# Editing a minibinder against a GPW/gp25 family protein

The target is a GPW/gp25 family protein from Acidobacteriota, possibly just one domain of it.

Target sequence: MQSIAFPMRLQENGLLLRDDKIASLIALLQMMARTPAGSWTACPTFGLRDLFENSRQRADVARLAALRINETFEDLGIDGYTVTEIVREISPGRETDTYSITLENTANTETFTTYVAHEQ

Starting binder: GIYIEPNDVEFYLFKAKNGPLIISIAYYKGKEYWIPIFIDYDEDDEDYDNYTISVYYEDDSEEYKEIAEEVIKLLQ

Here is the predicted structure of the unmutated complex.
């Protein structure tokens, strides 16, 4: 493996040293929302931007987004959480759509919700 | 040119079958730049000596591209 020179900062900033799986999942979901599927050859399901574009004319966008996130979790070997619900929150008069994403801990059924936004 | 302090970038590493995703969040002049960096290794390269780096640019601005270039330099 050619070494990619990670700056010591990755470990000093606590990315790999923190037991904060929730923060890592939130960052992943935020990046997926900004990226269209197919952008990452190794994980073609990674990405939600293409689903969210023109989404106000499609009834099943939230369901498809949840499926794509869970498929991506499987492809990346992410266990312990499953997306159980995505809800689009419409703000009349705004160009921004907000999606609440609820994840469930598969071991104890506790949930948390994070939000991603897409500007039309 | 743009200069990015290493302490002003957060990285998250996710591994897939053929290469990692590096999620980069660079902070520059009070703004966040979200830069996914995709690394693809050659399937036939047993030592992983050869790889390709690519980026999806959320925004076509020259500033976004300059920030991404500086972030990639931190990884190399």
């Amino acid at each position: 493996m050619q070494s990619i020179a990670f700056p010591m900062r990755l470990q000093e900033n606590g990315l790999l040293l923190r037991d904060d799986k929730i923060a890592s999942l939130i960052a992943l979901l935020q990046m997926m929302a900004r990226t269209p599927a197919g952008s990452w050859t190794a994980c073609p399901t990674f990405g939600l931007r293409d689903l969210f574009e023109n989404s106000r004319q499609r009834a099943d966008v939230a369901r498809l987004a949840a499926l794509r996130i869970n498929e991506t979790f499987e492809d990346l070997g992410i266990d312990g959480y499953t997306v159980t619900e995505i809800v689009r929150e419409i703000s009349p008069g705004r160009e921004t759509d907000t999606y609440s994403i609820t994840l469930e801990n598969t071991a104890n059924t506790e949930t948390f919700t994070t939000y991603v936004a897409h500007e039309q | 040119g743009i200069y990015i302090e290493p302490n002003d970038v957060e990285f998250y590493l996710f591994k897939a079958k053929n290469g990692p995703l590096i999620i980069s969040i660079a902070y520059y002049k009070g703004k966040e730049y979200w830069i996914p960096i995709f690394i693809d290794y050659d399937e036939d390269d047993e030592d992983y000596d050869n790889y390709t780096i690519s980026v999806y640019y959320e925004d076509d601005s020259e500033e976004y591209k300059e920030i991404a270039e500086e972030v990639i330099k931190l990884l190399q």

All structures and outcomes here are computed predictions about the interface, and none has been measured.

## Strands 3 and 4 and the helix

The first design combines I53Y in the binder's strand 4 with E70K in its helix, where neither original residue has a steady target contact. In this variant, the binder's predicted hold on the target is stronger. Tyr53 rests against the target's Gln2, while Lys70 makes no lasting contact. The ring's longer reach may help, but the edits are not tested separately. Both carry forward, and each new design builds on the best design so far.

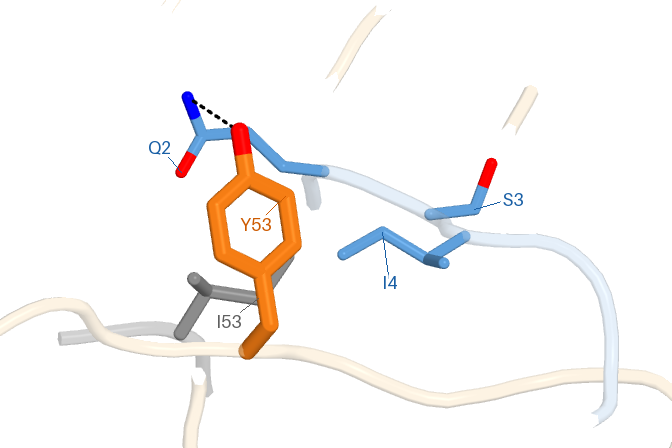
I53Y beside target Gln2, Ser3 and Ile4, with the old side chain in gray, the new one in orange and target residues in blue. Only one of the repeated predictions is pictured each time, with dashes for its possible hydrogen bonds; a bond that most other predictions lack is treated as absent in the text.

F38S replaces a strand 3 ring that lies against the target's Ser39, Trp40 and Phe46. The F38S form is predicted to grip the target far less tightly. Ser38 touches only Trp40, the binder shifts, and its Tyr56 and Glu58 lose their hydrogen bonds to target Arg49. A small polar side chain probably cannot fill this aromatic patch, so Phe38 stays.

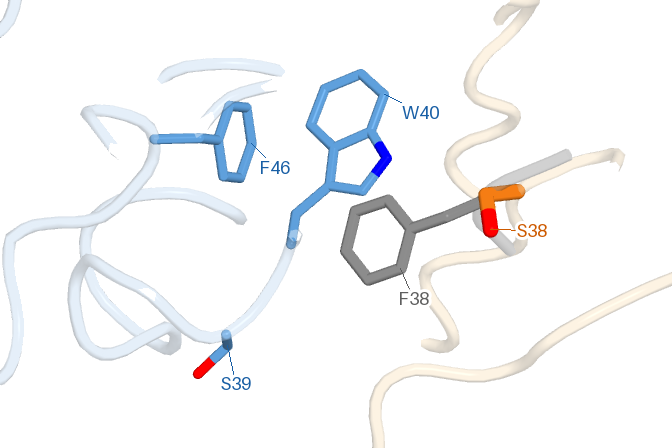
F38S with target Ser39, Trp40 and Phe46.

I72F and L74Y both sit in the helix. Ile72 has no steady target contact, and Leu74 just grazes the target's Asn13 and Leu15. Assuming the binder acquires both, the modelled complex will be much less stable. The binder can no longer be placed reliably, so no contacts explain the loss. The larger rings might crowd the fold, and neither is kept.

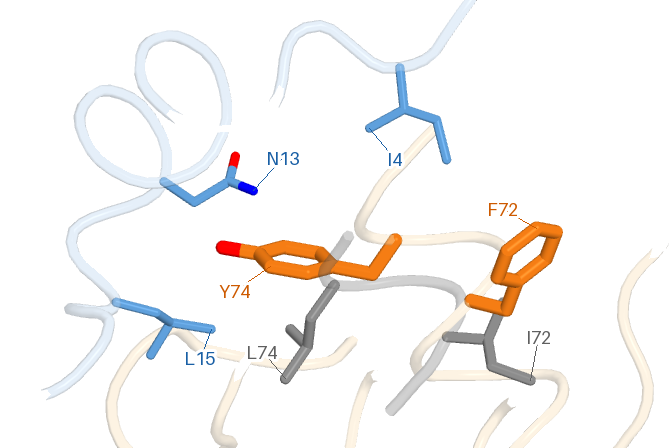
I72F and L74Y with target Ile4, Asn13 and Leu15.

## Strands 1 and 2

Next come I23L and S24T in strand 2. The binder's Ile23 sits against the target's Leu28 and Met31, and its Ser24 brushes Met31. With this pair, predicted binding weakens. Leu23 and Thr24 touch the same residues as before, and binder Val9 even gains a backbone hydrogen bond to target Leu16. The contacts don't account for the decline, and both edits are dropped.

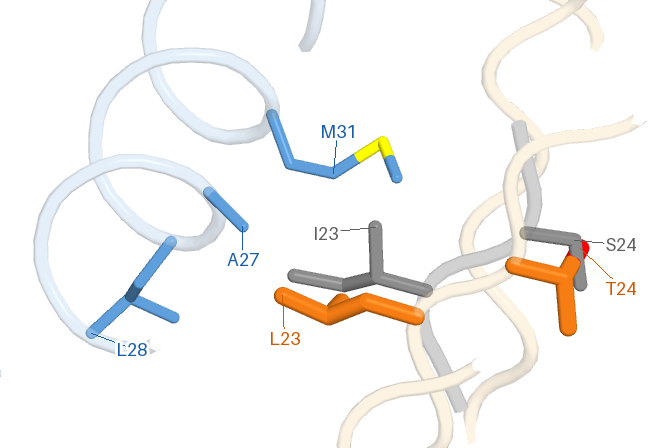
I23L and S24T near target Ala27, Leu28 and Met31.

I23A alone trims the same isoleucine that meets target Leu28 and Met31. Bottom line on I23A: improved predicted binding. Ala23 only skims Met31, and binder Phe14 loses touch with target Ile78, so added contact is not the explanation. Space may be tight here, with a methyl group fitting more comfortably than a branched chain. The edit joins the best design so far.

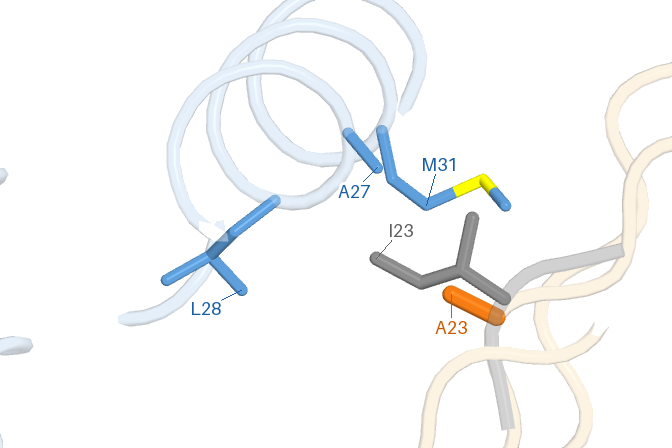
I23A near target Ala27, Leu28 and Met31.

V9E changes a strand 1 residue with no steady target contact, and its partner L21I changes a strand 2 leucine that nestles against target Trp40 and Phe46. In this variant, the modelled hold is far weaker, with no trustworthy binding arrangement. Isoleucine branches closer to the backbone and may fit those rings poorly, but the new charge could also be responsible. Neither edit is kept.

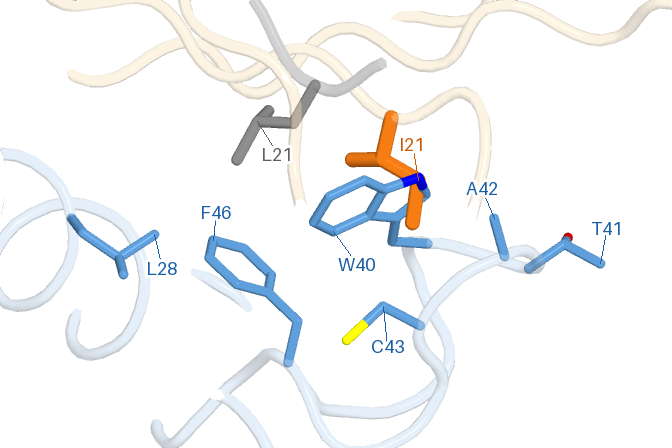
L21I laid onto the earlier design's pose, with target Leu28, Trp40, Thr41, Ala42, Cys43 and Phe46.

P20V replaces a strand 2 proline that has only glancing contact with target Trp40. The P20V form is expected to grip more tightly. Val20 meets target Ile4, and the binder settles into a new position. Its Glu10 forms a salt bridge with target Arg18, and its Phe11 gains a backbone hydrogen bond to Leu16 and contact with Leu17. Valine suits a strand and restores the backbone NH that proline lacks, which may help. P20V carries forward.

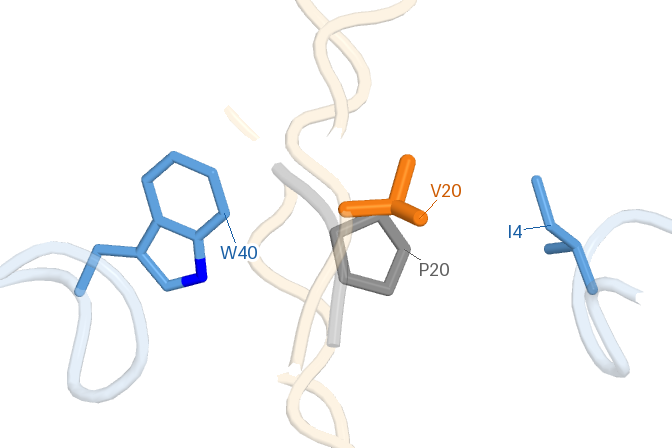
P20V with target Ile4 and Trp40.

## Along the target's N-terminal stretch

Y51H swaps a strand 4 tyrosine that leans on target Ala5. Assuming the binder acquires Y51H, the predicted complex will be about as stable as before. His51 trades that contact for a backbone hydrogen bond with target Ile4, and the exchange appears roughly even. Tyr51 stays.

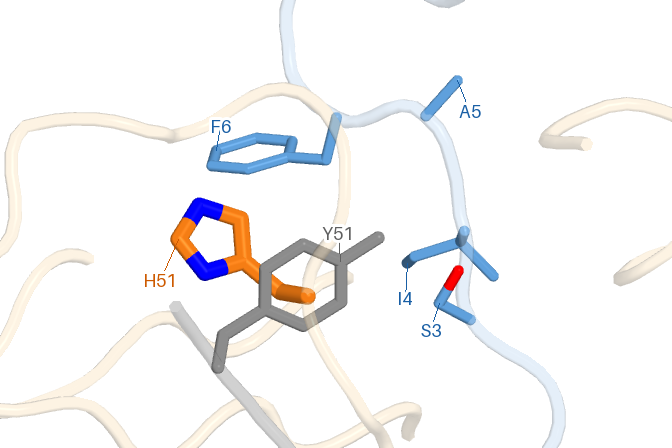
Y51H with target Ser3, Ile4, Ala5 and Phe6.

E10K reverses the charge of the strand 1 glutamate that forms the salt bridge with target Arg18. With E10K, predicted binding holds steady. Lys10 lies against target Leu17 instead, and binder Phe11 moves its backbone hydrogen bonding from Leu16 and Arg18 to Leu17. This rearrangement may compensate, or the bridge may contribute little. The edit is not adopted.

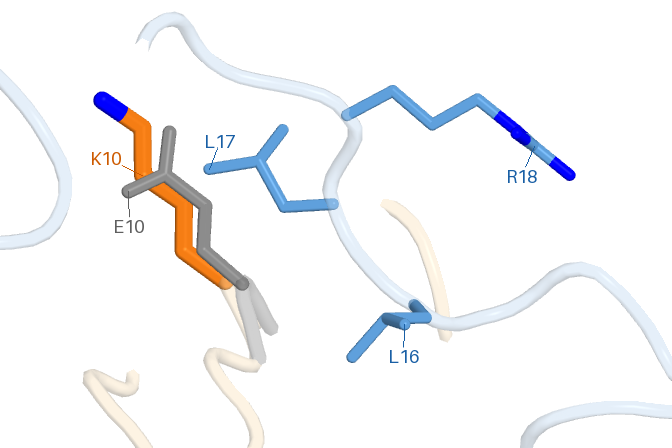
E10K with target Leu16, Leu17 and Arg18.

E10D shortens the same Arg18 partner while keeping its charge. Bottom line on E10D: predicted binding is essentially unaffected. Asp10 has no lasting target contact, so together with the lysine result it suggests that the salt bridge is dispensable. Glu10 remains.

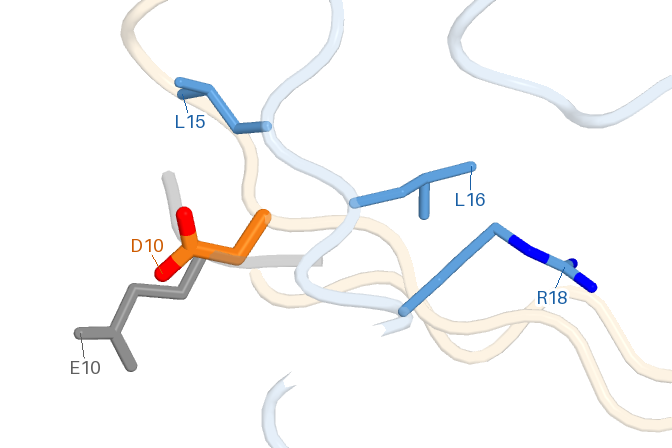
E10D with target Leu15, Leu16 and Arg18.

E46D alters a binder loop residue that scarcely reaches target Gln2. In the E46D variant, the computed hold is about the same. Asp46 makes no steady contact, probably giving up very little at this edge of the interface. It is not carried forward.

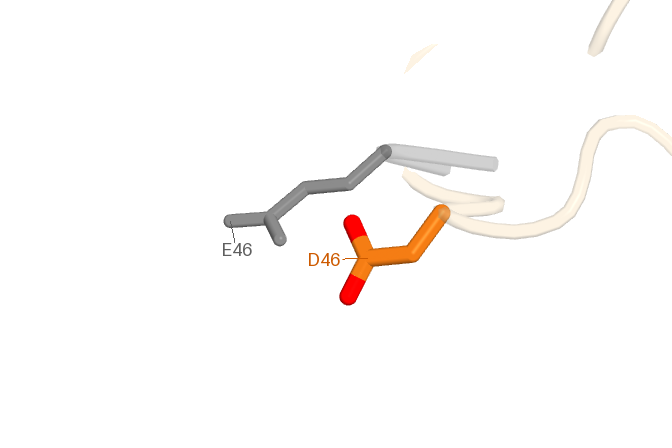
E46D, with no target residue close enough to be drawn.

E46Q removes the charge from that same glutamate near Gln2. The E46Q form is predicted to grip about as tightly. Gln46 also has no steady target contact, so neither length nor charge seems important here. Glu46 stays.

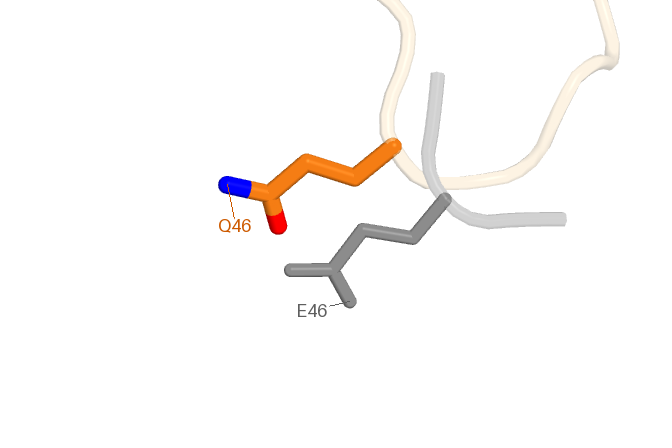
E46Q, with no target residue near enough to show.

Y48N replaces a loop tyrosine resting on target Gln2. Assuming the binder acquires Y48N, the modelled complex will be roughly as stable as before. Asn48 loses the contact, which suggests that this ring adds little by touching the target's tip. The best design so far is unchanged.

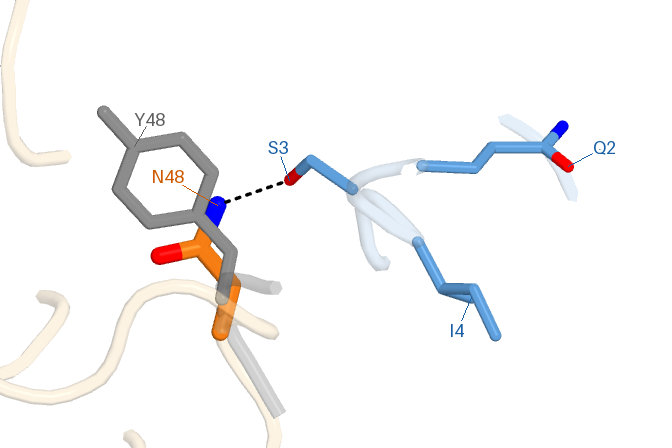
Y48N with target Gln2, Ser3 and Ile4.

## Around the target's Trp40, Arg49 and Phe6

V20L and F38Y come together. Binder Val20 touches target Ile4, and Phe38 lies against Ser39, Trp40 and Phe46. With both edits, predicted binding weakens. Leu20 contacts Phe6 instead of Ile4, while Tyr38 keeps Trp40 and Phe46, leaves Ser39 and hydrogen bonds to Thr35. The hydroxyl may be awkward in this nonpolar patch, or leucine may fit less well than valine. Both are dropped.

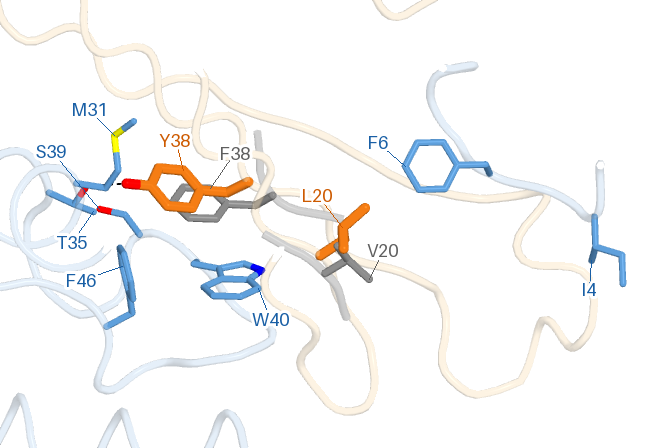
V20L and F38Y with target Ile4, Phe6, Met31, Thr35, Ser39, Trp40 and Phe46.

The next design pairs Y56K in strand 4 with E58M in the adjoining loop. Binder Tyr56 covers target Thr35 and Pro36, Glu58 forms a salt bridge with Arg34, and both hydrogen bond to Arg49. Bottom line on this pair: poorer predicted binding. Lys56 still touches Pro36 but brings a positive charge close to Arg49, and Met58 touches Arg34 with no charge to pair with it. Repulsion and lost polar bonds are plausible causes, and neither edit is kept.

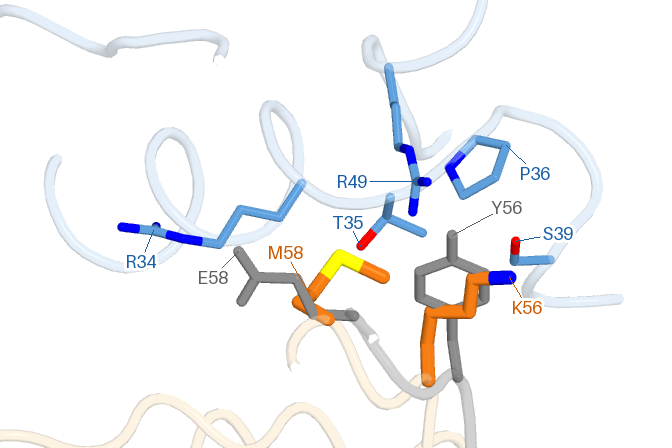
Y56K and E58M with target Arg34, Thr35, Pro36, Ser39 and Arg49.

Q76F changes the binder's last residue, which lightly brushes target Phe6 and Arg9. In the Q76F variant, the predicted hold is practically unchanged. Phe76 reaches target Met8 while binder Leu75 loses Phe6, so the changes may cancel out. Gln76 stays.

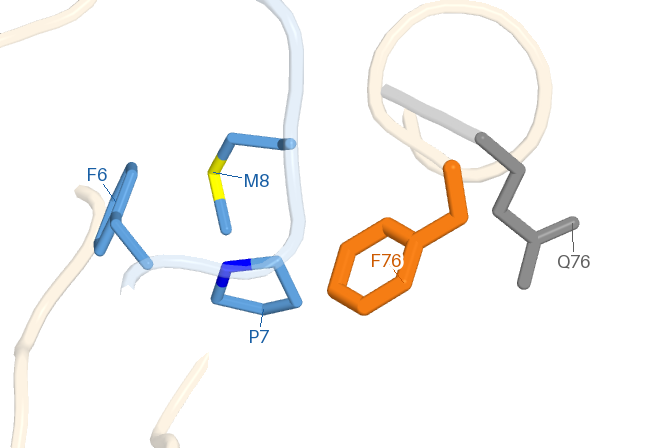
Q76F with target Phe6, Pro7 and Met8.

F38H and E58K alter the binder's ring against target Ser39, Trp40 and Phe46, and its glutamate bonded to Arg34 and Arg49. This form is predicted to grip far less tightly. His38 retains only Trp40, Lys58 lies against Arg49 with the Arg34 salt bridge gone, and binder Tyr56 loses its hydrogen bond to Arg49. A smaller, more polar ring and a positive charge beside arginine could each hurt. Both are discarded.

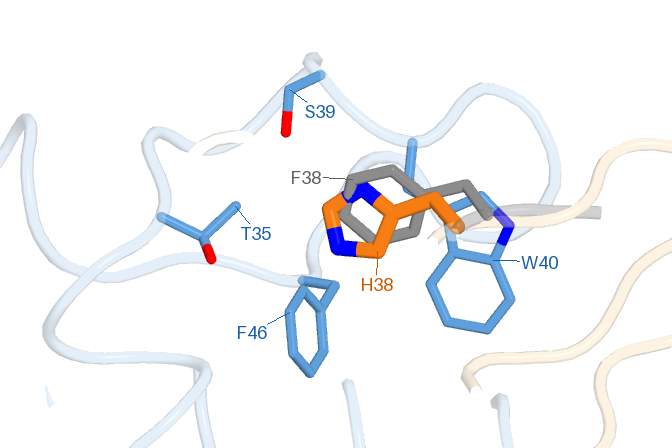
F38H with target Thr35, Ser39, Trp40 and Phe46.

I22L reshapes a strand 2 side chain that contacts target Phe6. Assuming the binder acquires I22L, the computed complex will be about as stable as before. Leu22 meets target Leu10 instead, apparently trading one hydrophobic partner for another. Ile22 stays.

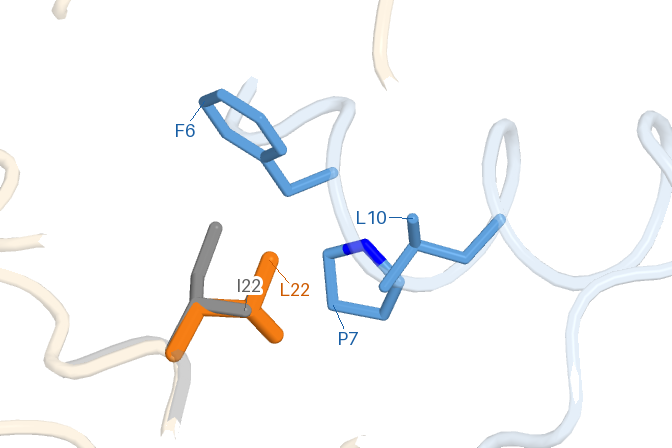
I22L with target Phe6, Pro7 and Leu10.

## What the target wants from a binder

The best design overall carries P20V, I23A, I53Y and E70K. It is predicted to bind far better than the starting binder, with a confidently modelled interface.

Final binder: GIYIEPNDVEFYLFKAKNGVLIASIAYYKGKEYWIPIFIDYDEDDEDYDNYTYSVYYEDDSEEYKEIAEKVIKLLQ

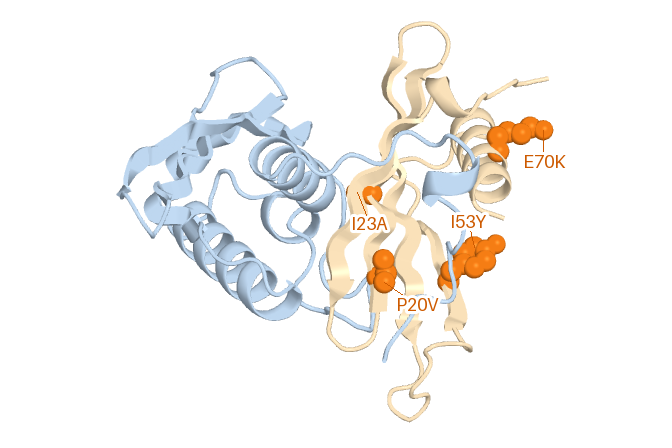
The final complex, with the target in pale blue, the binder in pale orange and side chains that differ from the start as orange spheres.

The predictions favor nonpolar side chains against the target's Trp40 and Phe46, supplied by binder Phe38 and Leu21. Serine at 38 is very costly on its own, while tyrosine and histidine there, and isoleucine at 21, appear only in losing pairs. Near the target's Arg34 and Arg49, the models prefer Tyr56 and an acidic Glu58, and disfavor designs that add lysine.

In strand 2, the predictions favor a small alanine at 23 beside target Met31 and valine over proline at 20 beside Ile4. Tyr53 and Lys70 are supported only as a pair. Binder Phe11, Tyr12, Phe14 and Trp34 also cover much of the target's surface, from Leu15 to Arg34, though no edit tests them.

Binder positions 10, 22, 46, 48, 51 and 76 tolerate the substitutions tried but offer no predicted gain. The models argue against adding rings at 72 and 74 together, and against assuming that an extra contact means a better fit.